Designing a nanobody against a Pseudomonas type III secretion protein

The target is a type III secretion protein from Pseudomonas.

Target sequence: MPLTALAQIKQRRLQRAEREARNQLALLQAAEQAEAKAVDAHLAFQRGSREEQQRLFAAHVGQLIDCRALEHWRRQVSLLGEREASLHGQVVACTEALARRYTAHQQAQAQLAQTRQKRDSFVQLRDEAHQRATRLAECRQELELEEHCLHGGLQP

Starting nanobody, numbered sequentially along the chain: QVQLQESGGGLVQPGGSLRLSCAASGSISSMYRLGWYRQDPGKGRELVALIYSGGSTLYAGSVKGRFTISRDNAKNTVYLEMSSLKPEDTAVYYCNALRRLSSGLSEFFWGQGTQVTVSS

Here is the predicted structure of the unmutated complex.
């Protein structure tokens, strides 16, 4: 296989690894944004839920017990708990997905580094072989010219 | 840039306790989130506990009530206090830190892991 064709193959492989690394970085960044949104929503809800439960409790202090009001209060507290559990689940899921994306990103970076090193090593060896061949051809041509001149100069 | 080093892992009997430490080479007070993950061989990393810059904590359901995450910003150290350990808690435990940059990007830092084995 010609060295030029092999060099083009190595360059195309490097370009594919570069694209994959960019793709994995974009996926990692999207997962970071998703996790941050889930965390912000969960923390904000915890603060608001704590305040709302305190407000609901204070509204019942000193009140005569009404079965309808008590059932409404219990239902409101239960809904707050269900919403928090949902947000907690989202944080866990996003956090685990982010860890997976970080691992994939690191793998893509390692593959890119390996592919670049292989291309660079090939190019260096190719250039060294070319330089040796060029020097040998120049030396051979100089010796042929010197022999030609010496023999021609000896001939009348 | 920030290096994390876990310590405190080991072999413990069921019902026992361990305290994991994670020392950071830089300030942890600027971190958005610090945490612990764990990993069984051949599986992905599972969230164990998180502590946020505001002090809020979050635990996986399987460890809630048994594990406590805390931080000491002066010592640049994150802790995981584990009690009532079960054989299913056996894993390599990894410390994690996440820093938000002003650009909106995040930097992740992972430790090398410390083995925790719960076996009778």
């Amino acid at each position: 296989m010609p060295l030029t064709a092999l060099a083009q193959i190595k360059q195309r492989r490097l370009q594919r690894a570069e694209r994959e690394a960019r793709n994995q970085l974009a996926l990692l960044q999207a997962a970071e944004q998703a996790e941050a949104k889930a965390v912000d929503a969960h923390l904000a809800f915890q603060r608001g839920s704590r305040e709302e439960q305190q407000r609901l409790f204070a509204a019942h202090v000193g009140q005569l017990i009404d079965c309808r009001a008590l059932e409404h209060w219990r239902r409101q507290v239960s809904l707050l708990g269900e919403r928090e559990a949902s947000l907690h689940g989202q944080v866990v899921a996003c956090t685990e997905a982010l860890a997976r994306r970080y691992t994939a990103h690191q793998q893509a970076q390692a593959q890119l580094a390996q592919t670049r090193q292989k291309r660079d090593s090939f190019v260096q060896l190719r250039d060294e072989a070319h330089q040796r061949a060029t020097r040998l051809a120049e030396c051979r041509q100089e010796l042929e010219l010197e022999e030609h001149c010496l023999h021609g100069g000896l001939q009348p | 840039q920030v290096q994390l080093q876990e310590s405190g892992g080991g072999l413990v009997q069921p019902g026992g306790s361990l305290r994991l430490s994670c020392a950071a080479s830089g300030s942890i007070s600027s971190m958005y989130r610090l945490g612990w993950y764990r990993q069984d061989p051949g599986k992905g990393r599972e969230l164990v506990a998180l502590i946020y810059s505001g002090g809020s904590t979050l635990y996986a359901g399987s460890v809630k009530g048994r594990f406590t995450i805390s931080r000491d910003n002066a010592k640049n150290t994150v802790y995981l206090e584990m009690s009532s350990l079960k054989p299913e808690d056996t894993a390599v435990y990894y410390c994690n830190a996440l820093r938000r940059l002003s650009s909106g990007l995040s930097e992740f830092f992972w430790g090398q892991g410390t083995q925790v084995t719960v076996s009778s």

All structures here are computer models, and their effects on binding are predicted, not measured.

Round 1 tries Y52→F in CDR2, which is predicted to diminish binding. The tyrosine rests against the target's V39, whereas with phenylalanine the binder cannot be placed reliably. Only a hydroxyl has been removed, so that group probably matters beyond what the V39 contact explains. The starting design remains the current lead.

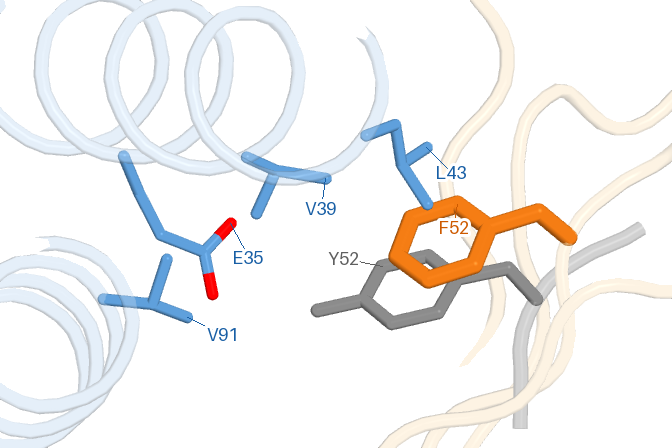
Y52→F near target E35, V39, L43 and V91, with the old side chain gray, the new one orange and target residues blue. Throughout, dashed lines are the polar contacts of just the one model drawn; the text counts only contacts that most of the models share.

Round 2 combines S56→M + L105→Q, and the predicted effect is positive. In CDR2, methionine meets the target's L43 as serine did, but offers more nonpolar surface. In CDR3, L105 lay against target Q29, while the glutamine finds no lasting partner. The binder's R100 also gains a salt bridge to target E35, and its L47 now packs against target E96. Neither swap can be credited alone, and both enter the current lead.

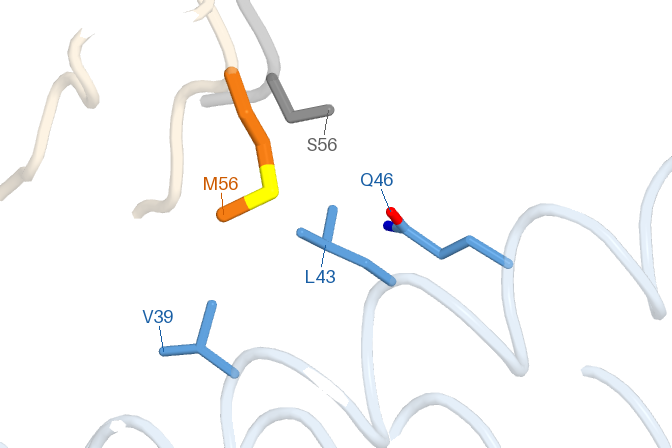
S56→M beside target V39, L43 and Q46.

In round 3, the CDR1 swap R33→Q is predicted to boost binding greatly. Arginine formed a salt bridge with target E35, while glutamine only grazes E35 and T95. The binder's Y32 now settles against E35 and its Y52 against target V91, although its W110 loses target A99. With R100 already pairing with E35, a second arginine may have been mostly an obstacle to the tyrosines. Giving up a salt bridge can pay when its neighbors then fit better. Q33 is carried forward.

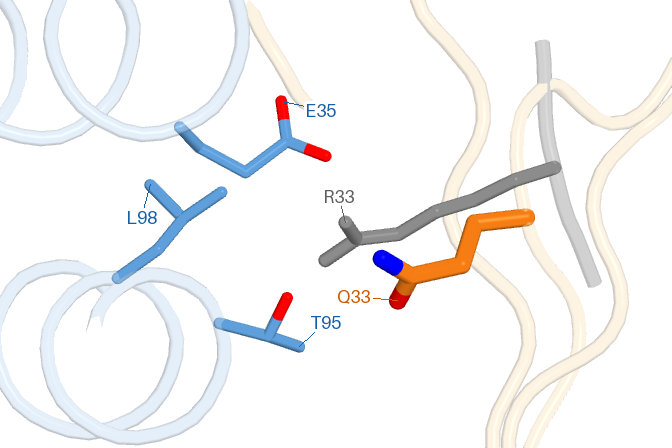
R33→Q with target E35, T95 and L98.

Round 4 tests Y32→K in CDR1, and it is expected to hurt badly. Tyrosine both hydrogen-bonds to target E35 and packs against it. Lysine substitutes a salt bridge, and the binder's Y52 loses target V91. Charge pairing apparently cannot replace the broad ring and its hydroxyl, so Y32 stays.

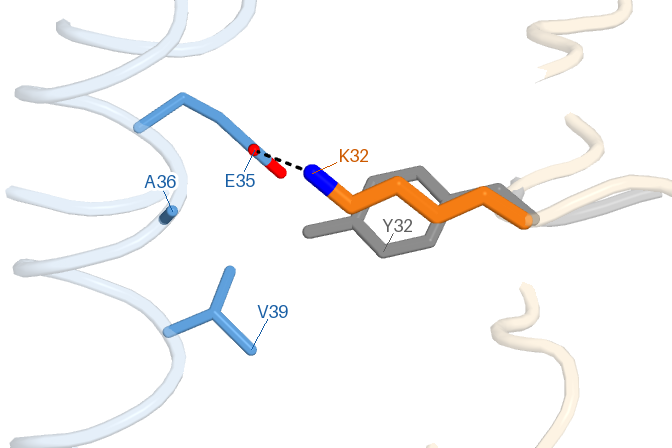
Y32→K near target E35, A36 and V39.

Round 5 makes L98→W in the binder's CDR3, with a strongly negative predicted effect. The leucine only brushes the target's own L98, while tryptophan presses on both that residue and E35. The binder's F108 gains a backbone hydrogen bond to target Y102, but its Y52 loses V91 and its S106 loses a backbone hydrogen bond to target E32. The large ring seems to make its contacts by disturbing others, and it is dropped.

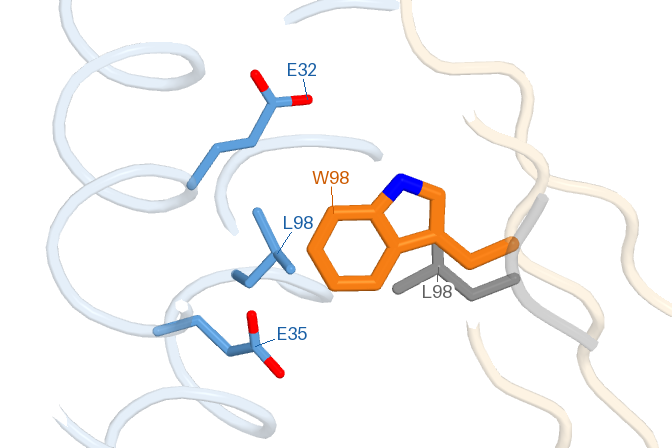
Binder L98→W facing target E32, E35 and L98.

Round 6 pairs Y32→H + Q33→T in CDR1, a combination predicted to diminish binding. Histidine preserves the hydrogen bond to target E35 but not the packing, and threonine gives up glutamine's light touch on target E35 and T95. Once more the binder's Y52 leaves V91. The smaller ring may be a poorer fit, though either swap could be responsible, and neither is kept.

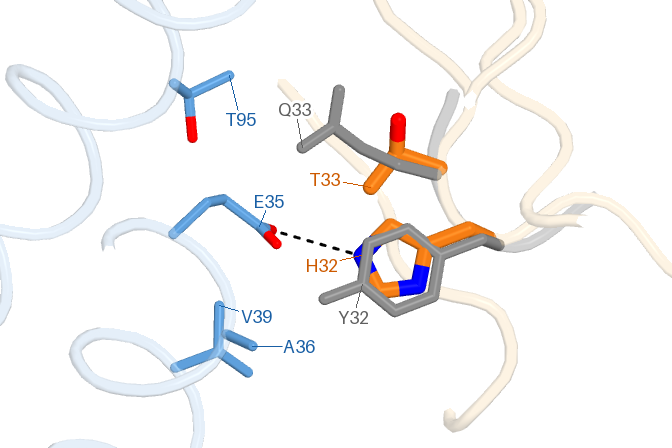
Y32→H + Q33→T with target E35, A36, V39 and T95.

For Y32→E in round 7, the predicted effect is strongly negative. Where tyrosine bonded to and lay against target E35, glutamate holds no stable contact, plausibly because the two acids repel. The binder's Y52 and F108 also lose target V91 and A99, respectively. Every replacement at position 32 has come with the loss of V91, suggesting that this tyrosine helps seat CDR2 as well. The current lead is unchanged.

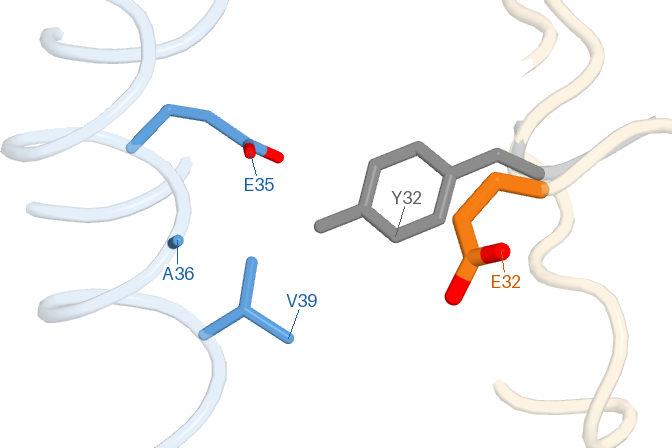
Y32→E near target E35, A36 and V39.

Round 8 brings L50→R to CDR2 and is expected to hurt severely. Leucine sits against target T95, and with arginine no dependable binding arrangement emerges. A long, charged side chain probably cannot be accommodated in this compact spot, so leucine is retained.

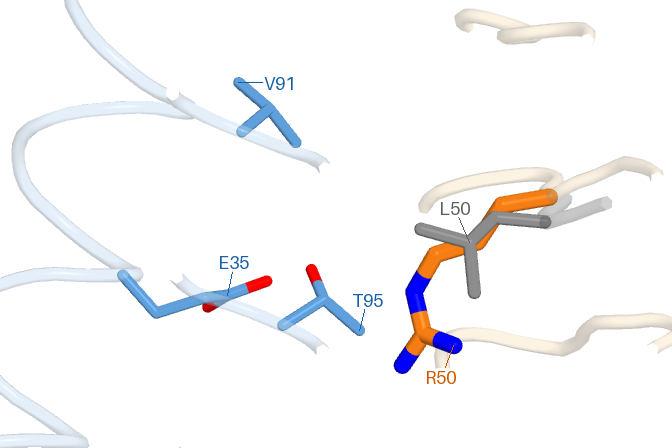
L50→R with target E35, V91 and T95.

In round 9, S106→W in CDR3 is predicted to diminish binding sharply. Serine lies close against target E32 and hydrogen-bonds to it through both backbone and side chain. The tryptophan variant yields no trustworthy model of the complex. Losing the hydroxyl and adding a bulky ring likely spoils that close approach, and S106 remains.

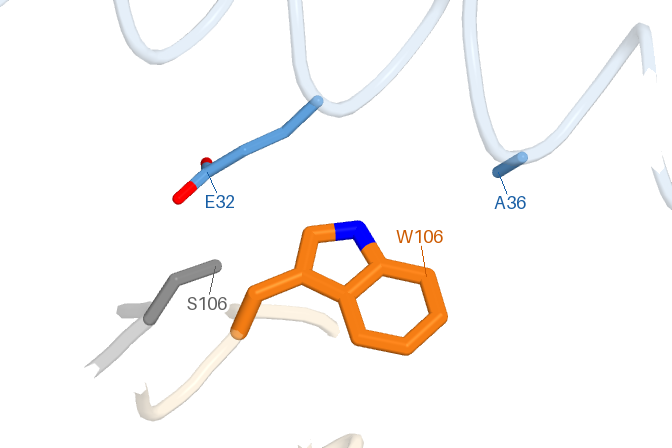
S106→W beside target E32 and A36.

Round 10 tries F108→I, also in CDR3, and predicted binding is essentially unchanged. Phenylalanine covers target L98, A99 and Y102. Isoleucine packs against only Y102 but adds a backbone hydrogen bond to it, while the binder's L98 closes up against the target's L98. These gains may offset the lost ring. The current lead keeps F108.

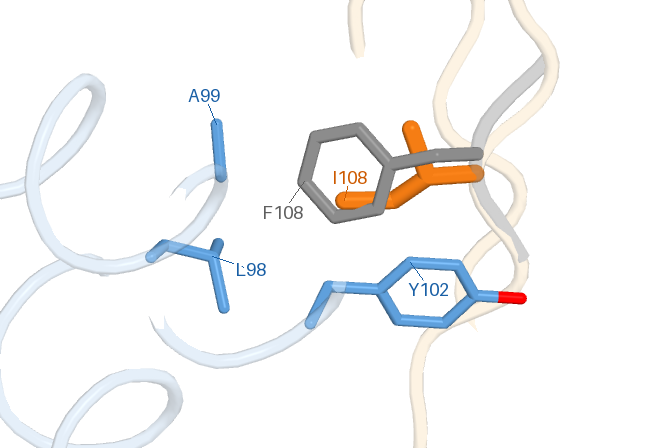
F108→I against target L98, A99 and Y102.

Round 11 tests L50→Y, which is expected to hurt a great deal. Tyrosine packs against target T95 just as leucine does, and the binder's Q33 gains a hydrogen bond to target E35, but its Y52 loses target V91. Taken with the arginine result, this suggests that position 50 has little room for anything larger than leucine. The swap is discarded.

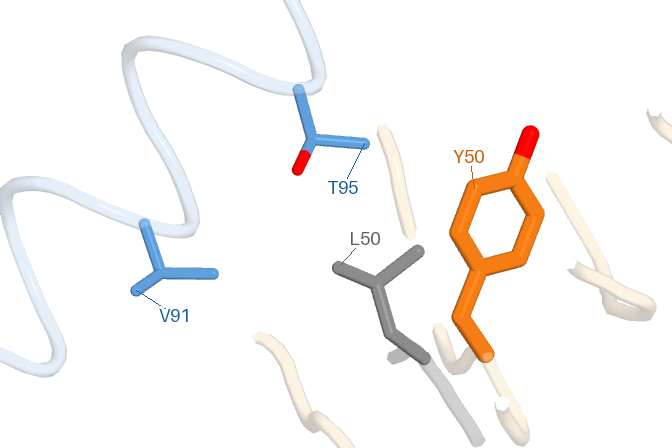
L50→Y next to target V91 and T95.

Round 12 makes L58→Y in CDR2, and it is predicted to boost binding. Leucine packs against target H88 and V91. Tyrosine preserves both contacts and also reaches target H42, with packing and a hydrogen bond. An aromatic ring with a polar tip seems well matched to a valine flanked by histidines. Y58 joins the current lead.

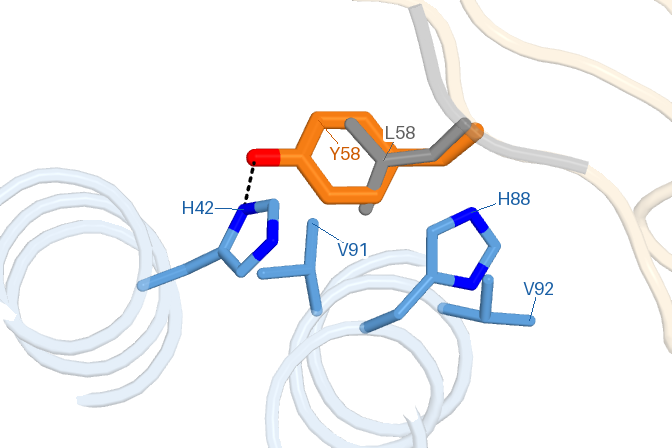
L58→Y among target H42, H88, V91 and V92.

With G104→R in round 13, the predicted effect is neutral. This CDR3 glycine only skims target E32, and arginine does little more, skimming target E32 and Q33 without forming a salt bridge. The position probably lies at the rim of the interface, where a side chain can point into solvent. Glycine stays.

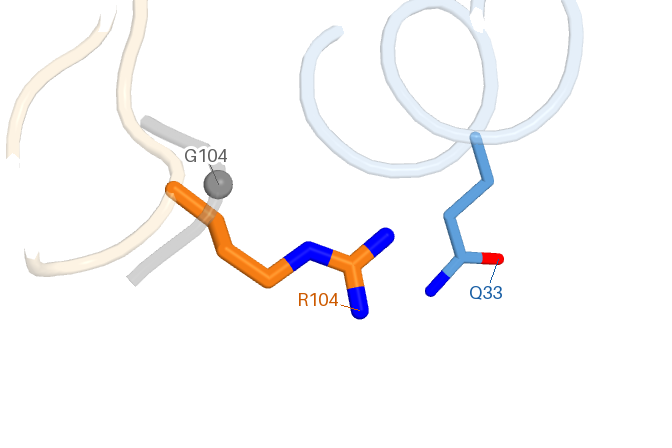
G104→R near the target's Q33.

Round 14 introduces F108→D, which is predicted to diminish binding heavily. Without the ring that covers target L98, A99 and Y102, the binder has no convincing placement. Since isoleucine was tolerated, the patch appears to need nonpolar surface, which a short, charged aspartate cannot supply. The swap is not adopted.

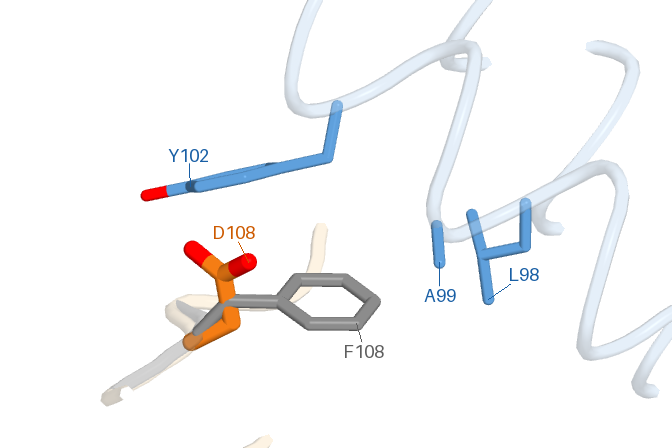
F108→D laid onto the earlier design's pose, with target L98, A99 and Y102.

Round 15 combines Y58→L + L98→K, and the predicted effect is strongly negative. Before the swaps, Y58 engages target H42, H88 and V91, and the binder's L98 lightly touches the target's L98. Afterward, the complex cannot be modelled with confidence. Leucine at 58 simply restores the lead from before round 12, which had a defined interface, so the collapse points to the lysine. Its charge may be poorly tolerated beside the target's leucine. Both swaps are left behind.

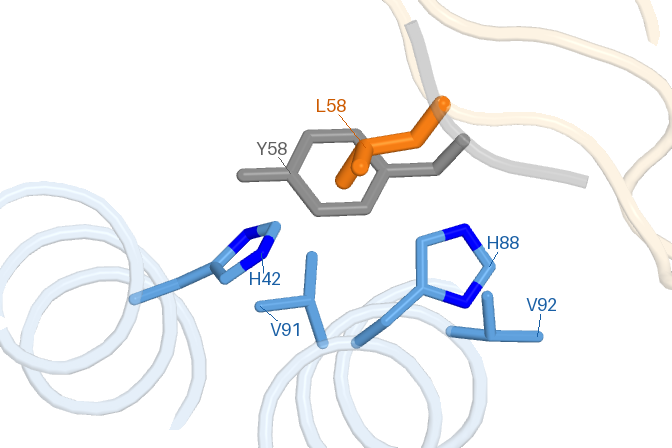
Y58→L with target H42, H88, V91 and V92.

In round 16, Y58→D is expected to hurt greatly. Aspartate hydrogen-bonds to target H42 and H88 and still packs against H88 and V91, but it lacks tyrosine's packing against H42. The contacts alone hardly explain so large a drop. Partly burying a charge beside V91, where leucine and tyrosine offer nonpolar surface, may be the cost. Y58 is retained.

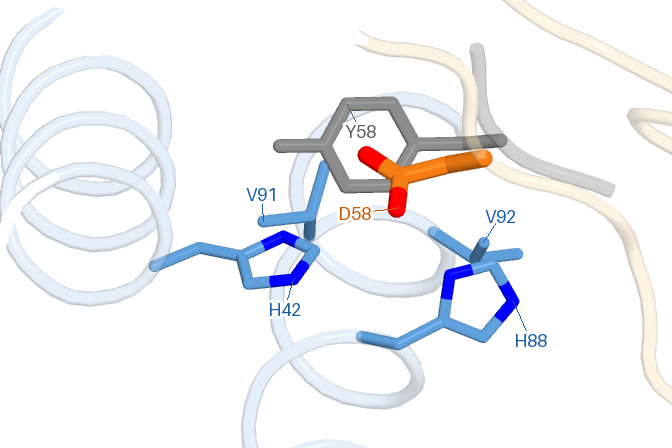
Y58→D among target H42, H88, V91 and V92.

The best design overall is the lead from round 12, carrying R33→Q + S56→M + L58→Y + L105→Q. It is predicted to bind far better than the starting nanobody, and its interface is modelled with confidence.

Final sequence: QVQLQESGGGLVQPGGSLRLSCAASGSISSMYQLGWYRQDPGKGRELVALIYSGGMTYYAGSVKGRFTISRDNAKNTVYLEMSSLKPEDTAVYYCNALRRLSSGQSEFFWGQGTQVTVSS

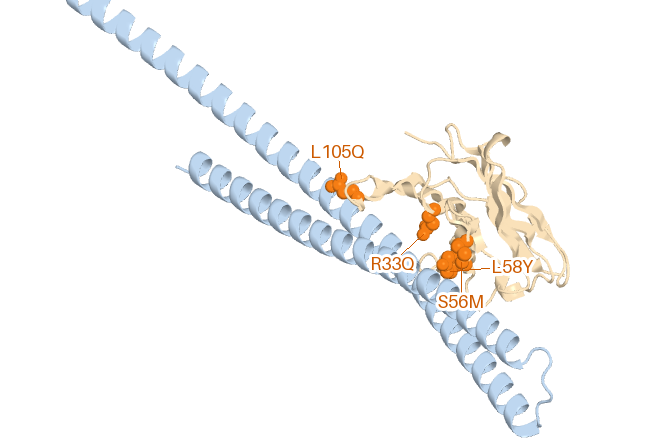
The whole final complex, with the target pale blue, the binder pale orange and side chains that differ from the start as orange spheres.

On this helical surface, the predictions favor tyrosines that both pack and hydrogen-bond. The binder's Y32 does so with target E35, and its Y58 with target H42 while also covering H88 and V91. Its Y52 bonds to target E35 and T95 in the final model and rests on V39 and V91. Around the target's acids, the favored arrangement is a single salt bridge from R100 to E35, a neutral glutamine at binder position 33, and the small, polar S106 against target E32.

Elsewhere the predictions favor nonpolar side chains of fitting size: leucine at binder positions 50 and 98, and phenylalanine or isoleucine at 108, facing target Y102. M56 against target L43 fits this pattern, though it was tested only together with L105→Q. The framework also contributes, with binder Y37 on target A99 and binder L47 on target V92, T95 and E96, but neither was varied.

The predictions argue against extra bulk at binder positions 50, 98 and 106, charge at 32, 50, 58, 98 and 108, and removal of the Y52 hydroxyl. They also counsel against any new contact that comes at the expense of the binder's Y52 resting on target V91.